# A helical minibinder against a Novosphingobium DUF2917 protein

The starting design is a 68-residue minibinder that lays two helices against its target, a DUF2917 domain-containing protein from Novosphingobium. Every structure and binding outcome here is a prediction from modeled complexes, not a measurement.

Target sequence: MIAREVRRHDDGAIPPVPAERSSTRLRVTGKLQLAQRGPVLLTDDGAWLLETEKDLRSLVGQTIVAEGERHGLDHLRVDYAAPARDRP

Starting design: SREERLRALERVARREYREKMEDFRELMRLLRRGRGADAREVKEQIRIFLILFRKFVREVVRELEAIQ

Modelled complex:
Amino acid sequence: MIAREVRRHDDGAIPPVPAERSSTRLRVTGKLQLAQRGPVLLTDDGAWLLETEKDLRSLVGQTIVAEGERHGLDHLRVDYAAPARDRP
Amino acid sequence: SREERLRALERVARREYREKMEDFRELMRLLRRGRGADAREVKEQIRIFLILFRKFVREVVRELEAIQ
Repeated sequence: MIAREVRRHDDGAIPPVPAERSSTRLRVTGKLQLAQRGPVLLTDDGAWLLETEKDLRSLVGQTIVAEGERHGLDHLRVDYAAPARDRP
Repeated sequence: SREERLRALERVARREYREKMEDFRELMRLLRRGRGADAREVKEQIRIFLILFRKFVREVVRELEAIQ
């Protein structure tokens, strides 16, 4: 046994910004709206500003499920989004 | 450490607050120049902004409470 990538990494590194470096993956359901800064998902407990490369315009006004990683305090980096009614 | 977490929170909150104030100023500028249907659309955008802003404030409070 020889492979040993044990080393180092971020030990002793500057602690991550609590919300900015979040690696927590979230699945959020809400109504998609288009705000001035970009798409926003309105949920029962608030809102998320969505960051995505996907074109979400056809989903505006619908209840959708979005999945992604939290970024910052109220941003969600989305890599999956679909109408919630696609579920059986 | 606690101090490091507080500095990190301040940095993120400051940056996002600045972004939000930029957005609000632009929305107010548009509102002052808009009429009829355009003004109504801008008001809806302001409503959405305020929901986002409320969430932002709650997240700052939540992060502060999580830091001893």

The binder's second helix crosses the target's strands, setting I48, I51 and L52 against a nonpolar patch that includes target V40, L42 and L49. The first helix reaches two target loops, one bearing Q36 and R37, the other L73 and D74. Each design below makes substitutions in the running best, initially the starting design.

## The second helix and the target's strands

What happens with L9→Y in the first helix and I48→L in the second?

Result: The pair is predicted to be very harmful. Binder L9 only grazes target L73, while I48 rests on target Q33 and V40. The new design has no reliable modeled placement, so contacts cannot show whether the added ring or the altered branching is responsible.

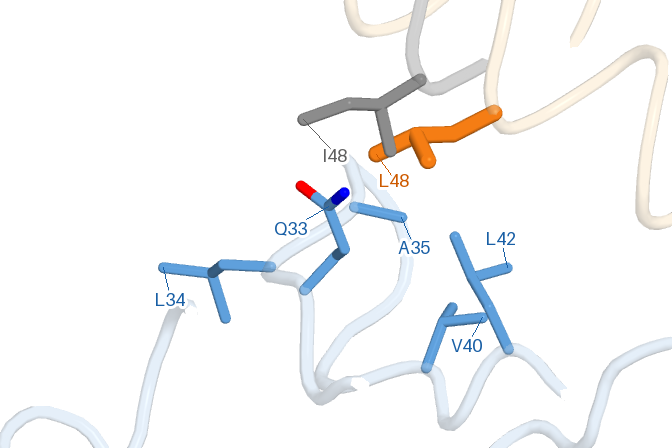
I48→L near target Q33 and V40, with the old side chain gray, the new one orange and target residues blue. Each close-up shows one of several predicted models, with close polar atoms joined by dashes; the text counts only contacts that most of the models share.

How does a design with L9→Q, A13→S, L52→K and R58→L fare?

Result: The calculation strongly disfavors it and finds no dependable pose. Before substitution, binder L9 and A13 skim target L73, R58 hydrogen-bonds to the backbone of target D45, and L52 lies on target V40, A47 and L49. Placing a charge on that nonpolar patch is a plausible cost, though it is not isolated.

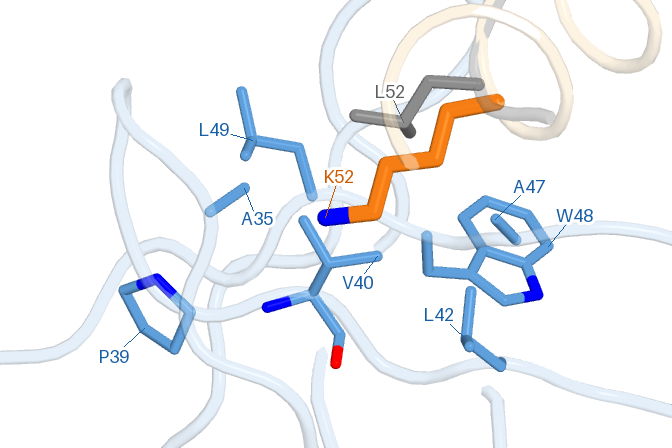
L52→K, overlaid on the earlier pose, near target V40, A47 and L49.

What if L52→K comes with E16→N, L27→D and E63→Q?

Result: Binding is predicted to be much weaker, again without a trustworthy pose. The substitutions put at risk binder E16's hydrogen bond to the target L73 backbone, L27's contact with target Q36 and E63's salt bridge to target R70. Suspicion of the shared lysine grows, but remains unproven.

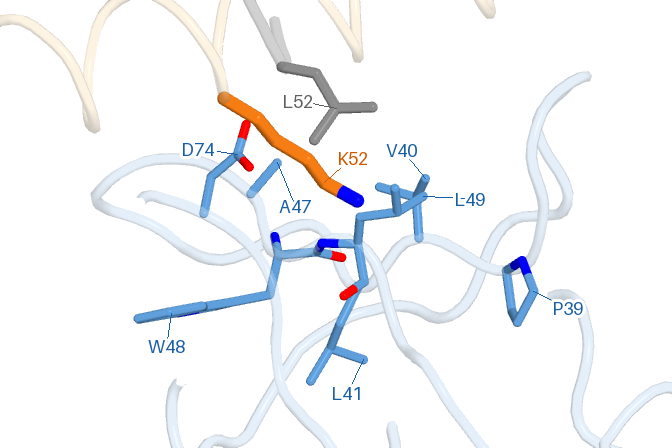
L52→K, overlaid on the earlier pose, beside target V40, W48 and L49.

What do K55→S and E63→D, both in the second helix, do?

Result: They are predicted to be helpful, and this design becomes the running best. Binder K55 lies against target A47 and W48, whereas serine nestles against target G46 and A47 and hydrogen-bonds to the latter's backbone. A small polar side chain may suit this close approach to the strand. Binder position 63 switches its salt bridge from target R70 to R21, so this design alone cannot assign credit.

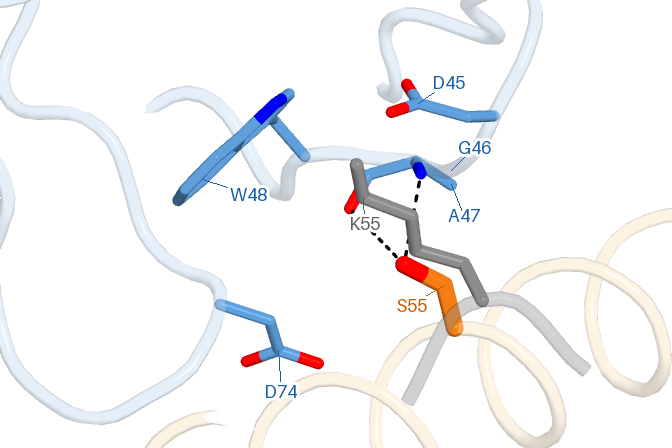
K55→S beside target G46, A47 and W48.

## Polar positions around the interface

How do R5→N, D23→S, Q45→R and S55→W affect the new running best?

Result: The predicted effect is strongly negative. Binder position 23 loses its salt bridge to target R37, and position 5 leaves target I14. Arginine does not reproduce binder Q45's hydrogen bonds to the backbone of target L34 and Q36. Tryptophan keeps the bond to target A47 and touches more of the surface, so the losses elsewhere may matter more.

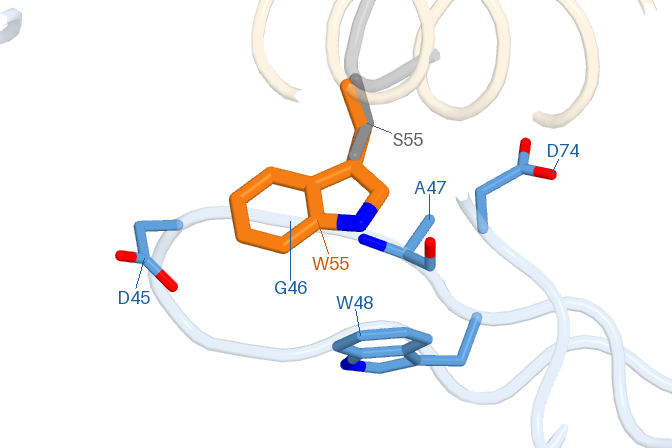
S55→W near target D45, A47 and W48, with the old binder overlaid on the new pose.

What about V12→S and D23→S in the first helix, with Q45→W and S55→I in the second?

Result: This combination is predicted to be highly deleterious, and no convincing placement emerges. It removes the valine touching target G72 and L73, the charge paired with target R37, and the polar side chains at two positions that bond to the target backbone. Any of these losses could contribute.

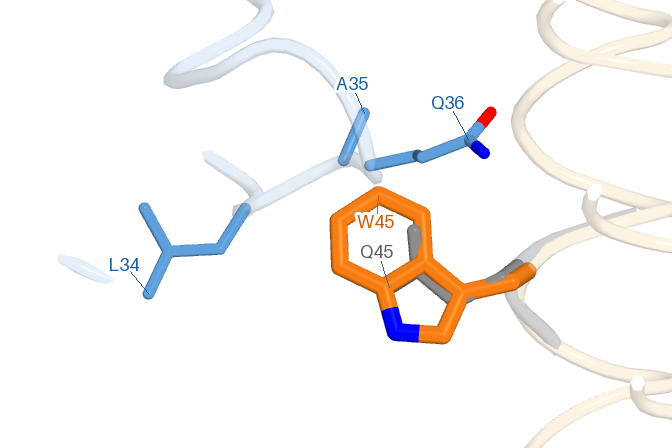
Q45→W, overlaid on the earlier pose, beside target L34, A35 and Q36.

What follows from lengthening two acidic side chains, D23→E and D63→E?

Result: The design is predicted to bind more weakly. Binder E23 keeps the salt bridge to target R37 but gives up contact with target Q36, while binder E63 pairs with target R70 instead of R21. The charges are unchanged, which suggests a problem of geometry.

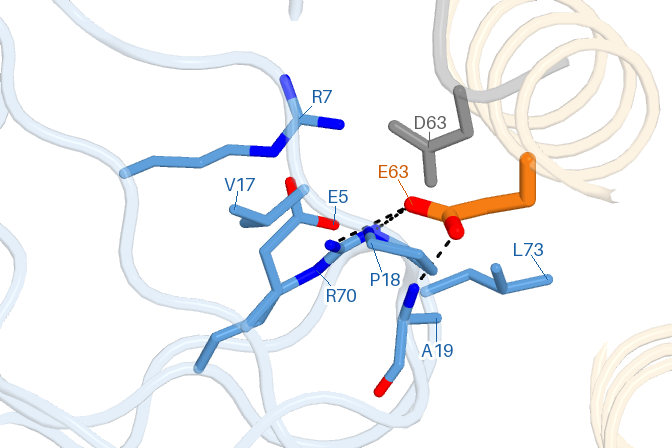
D63→E near target R70 and L73.

And what does D63→E do alone?

Result: It is predicted to be neutral, and the running best keeps D63. The glutamate trades target R21 for R70 and also touches target L73. By inference, D23→E is the likelier cause of the preceding decline, and K55→S the main source of the earlier gain.

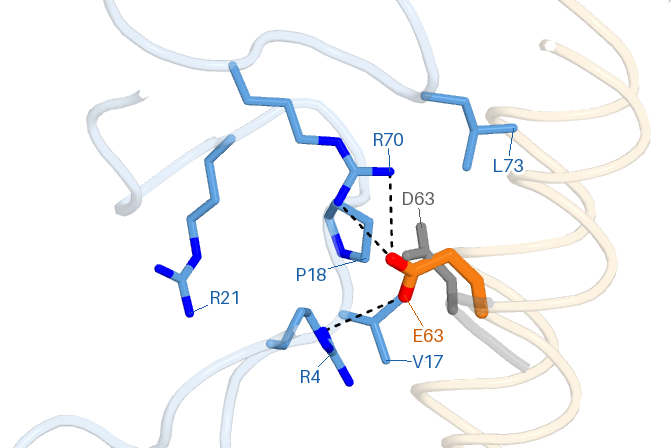
D63→E among target R21, R70 and L73.

How does D23→V, in the first helix, compare?

Result: It is predicted to be harmless, without a gain, and is not carried forward. Aspartate touches target Q36 and forms a salt bridge with target R37, whereas valine simply leans on that arginine. The charge pair thus looks dispensable, and a compact side chain may matter more.

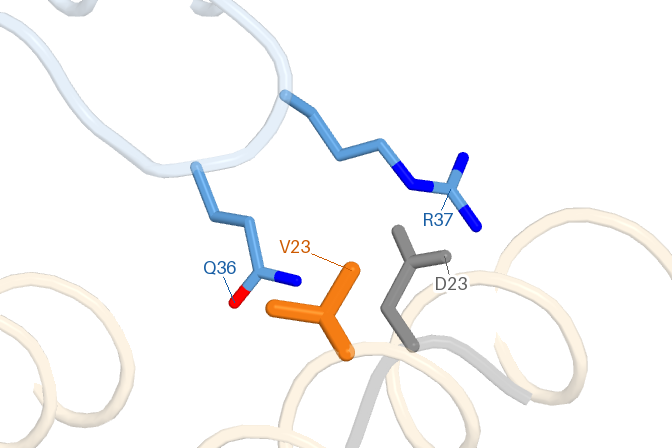
D23→V beside target Q36 and R37.

What is the effect of E4→D, near the beginning of the first helix?

Result: Predicted binding is about the same, and the running best stands. Neither side chain makes a lasting contact with the target, which fits the lack of effect.

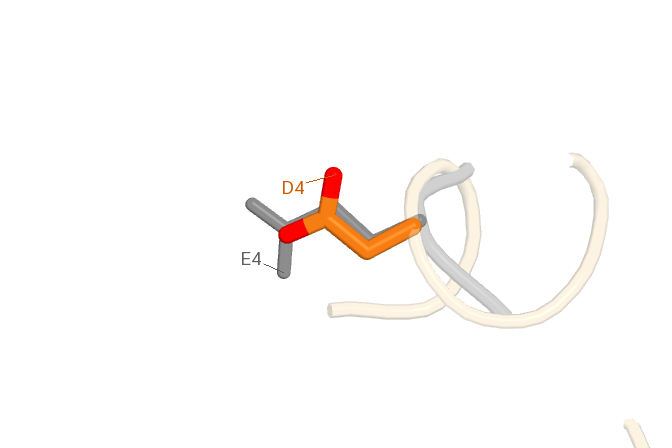
E4→D, with the old binder overlaid on the new pose and no target residue near enough to draw.

## The center of the interface

What happens when F56→V in the second helix accompanies I67→Y in the tail?

Result: The calculation heavily disfavors the pair. Binder F56 covers target L73 and D74, but valine reaches only the aspartate, and binder E16 loses its bond to the target L73 backbone. Binder position 67 has no stable contact either way, making loss of the ring the likelier cause.

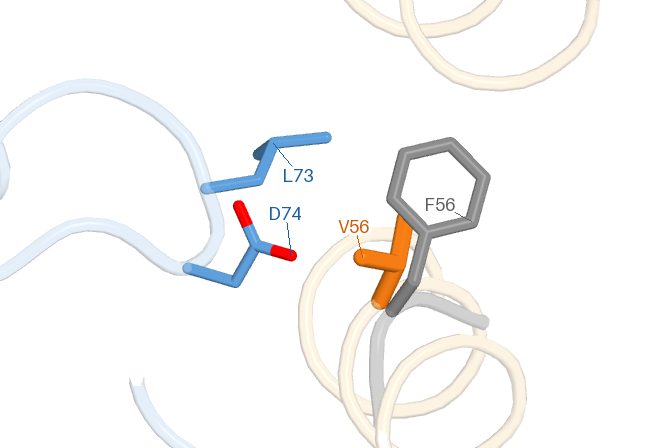
F56→V near target L73 and D74, with the old binder overlaid on the new pose.

What comes of L52→I, one helical turn away?

Result: This design is predicted to bind more tightly and becomes the running best. Leucine at this stage touches target A47 and L49, while isoleucine touches target V40 and L49. The two are equally large and both nonpolar, so branching nearer the backbone probably fits the patch better, even though binder I48 loses contact with target Q33.

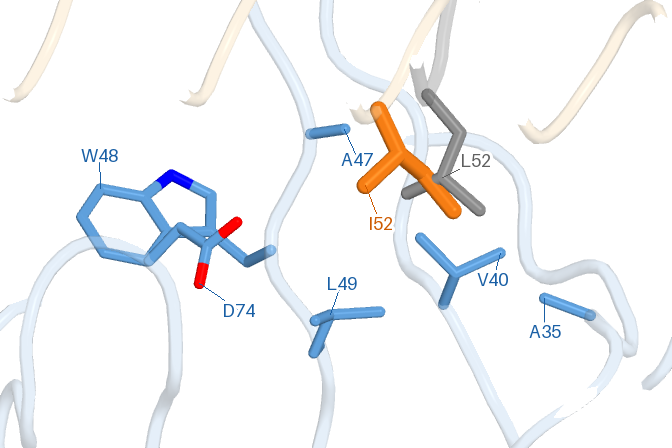
L52→I among target V40, A47 and L49.

How does the running best respond to E19→Q, D23→Y, S55→W and F56→H?

Result: The predicted effect is sharply negative, and the binder shifts. Histidine only brushes target L73, where phenylalanine sits firmly. Binder Y23 touches target R37 without a salt bridge, Q19 loses a marginal contact with it, and W55 retains the bond to target A47. This again hints that binder F56 matters, though the other substitutions could share the blame.

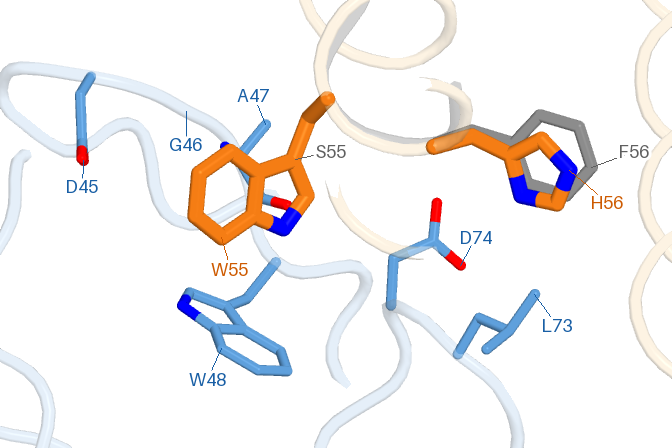
S55→W and F56→H near target A47, W48, L73 and D74.

What does the charge reversal E59→R do in the second helix?

Result: It is predicted to be neutral and is not kept. Glutamate forms salt bridges with target R21 and R70 and touches target L73. In a shifted pose, arginine instead bonds to the target A47 backbone and lies against target W48, perhaps offsetting those losses.

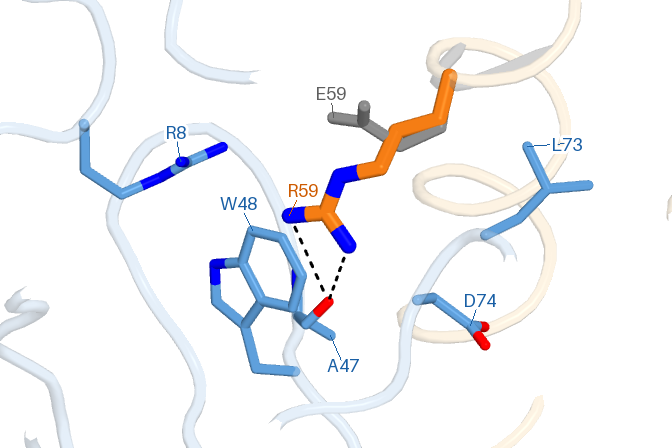
E59→R near target A47, W48 and L73, with the old binder overlaid on the new pose.

## Around the target's L73 loop

How do R5→V and E16→Q, both in the first helix, fare?

Result: The calculation neither favors nor disfavors them, so the running best stays. Glutamine keeps the bond to the target L73 backbone and replaces a like-charge encounter with target D74 by a hydrogen bond. Valine, however, loses binder R5's salt bridge to target E20. The effects may cancel, or both may be small.

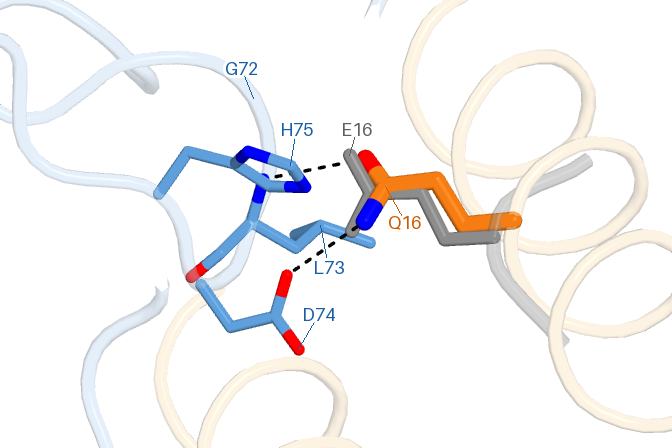
E16→Q beside target L73 and D74.

What if E16→Q is joined by E26→R, G34→A and V60→L?

Result: The set is predicted to be beneficial and becomes the running best. Binder Q16 again bonds to target L73 and D74. In the second helix, L60 presents a larger nonpolar side chain to target L73, which binder D63 now touches too. Binder position 26 still only grazes target Q36, and loop position 34 makes no steady contact. A closer fit around target L73 is a reasonable explanation, but no substitution is isolated.

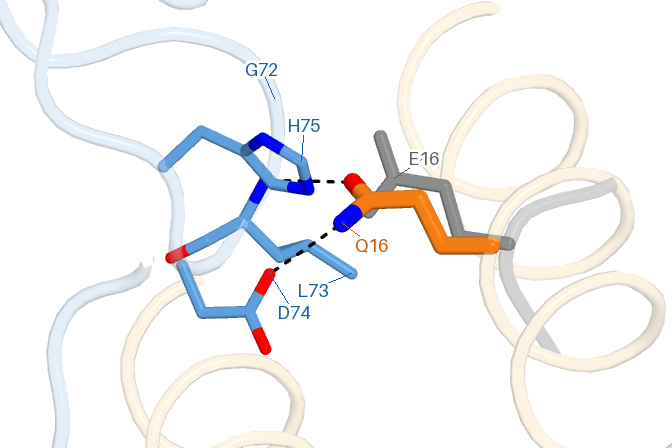
E16→Q with target G72, L73, D74 and H75.

What do V12→T, E19→K, K20→W and L27→F do along the first helix?

Result: They are predicted to be very harmful and are dropped. Tryptophan forfeits binder K20's salt bridge to target D74, and threonine keeps contact with target L73 but not G72. Binder K19 still skims target R37, and F27 still meets target Q36. The pose also moves, and binder Q45 loses its bond to target L34, so the damage may extend to both helices.

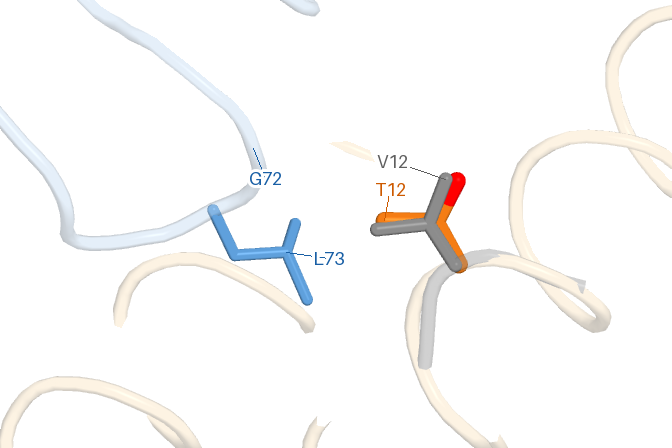
V12→T near target G72 and L73, with the old binder overlaid on the new pose.

## The whole interface

The overall best design carries E16→Q, E26→R, G34→A, L52→I, K55→S, V60→L and E63→D. It is predicted to bind far more tightly than the starting design, with a confidently modeled interface.

Final design: SREERLRALERVARRQYREKMEDFRRLMRLLRRARGADAREVKEQIRIFLIIFRSFVRELVRDLEAIQ

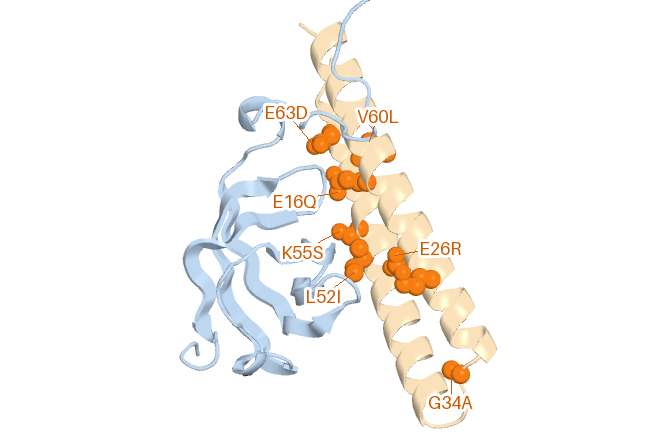
The final complex, with the target pale blue, the binder pale orange and side chains that differ from the start as orange spheres.

The predictions favor a nonpolar center: binder I52 on target V40 and L49, and binder F56, supported by V12 and L60, around target L73. Nearby they favor polar residues that bond to the target backbone, most clearly a small serine at binder position 55. Binder Q16 and Q45 make similar bonds, and binder K20 pairs with target D74, though the evidence for these comes from combined substitutions.

Some salt bridges appear negotiable, since binder position 23 accepts valine, 59 accepts arginine and 63 takes either acid. Disfavored designs suggest avoiding lysine at binder position 52, smaller replacements for F56, bulky residues at 45 and 55, and longer side chains at 23, with the caution that each is seen only alongside other substitutions.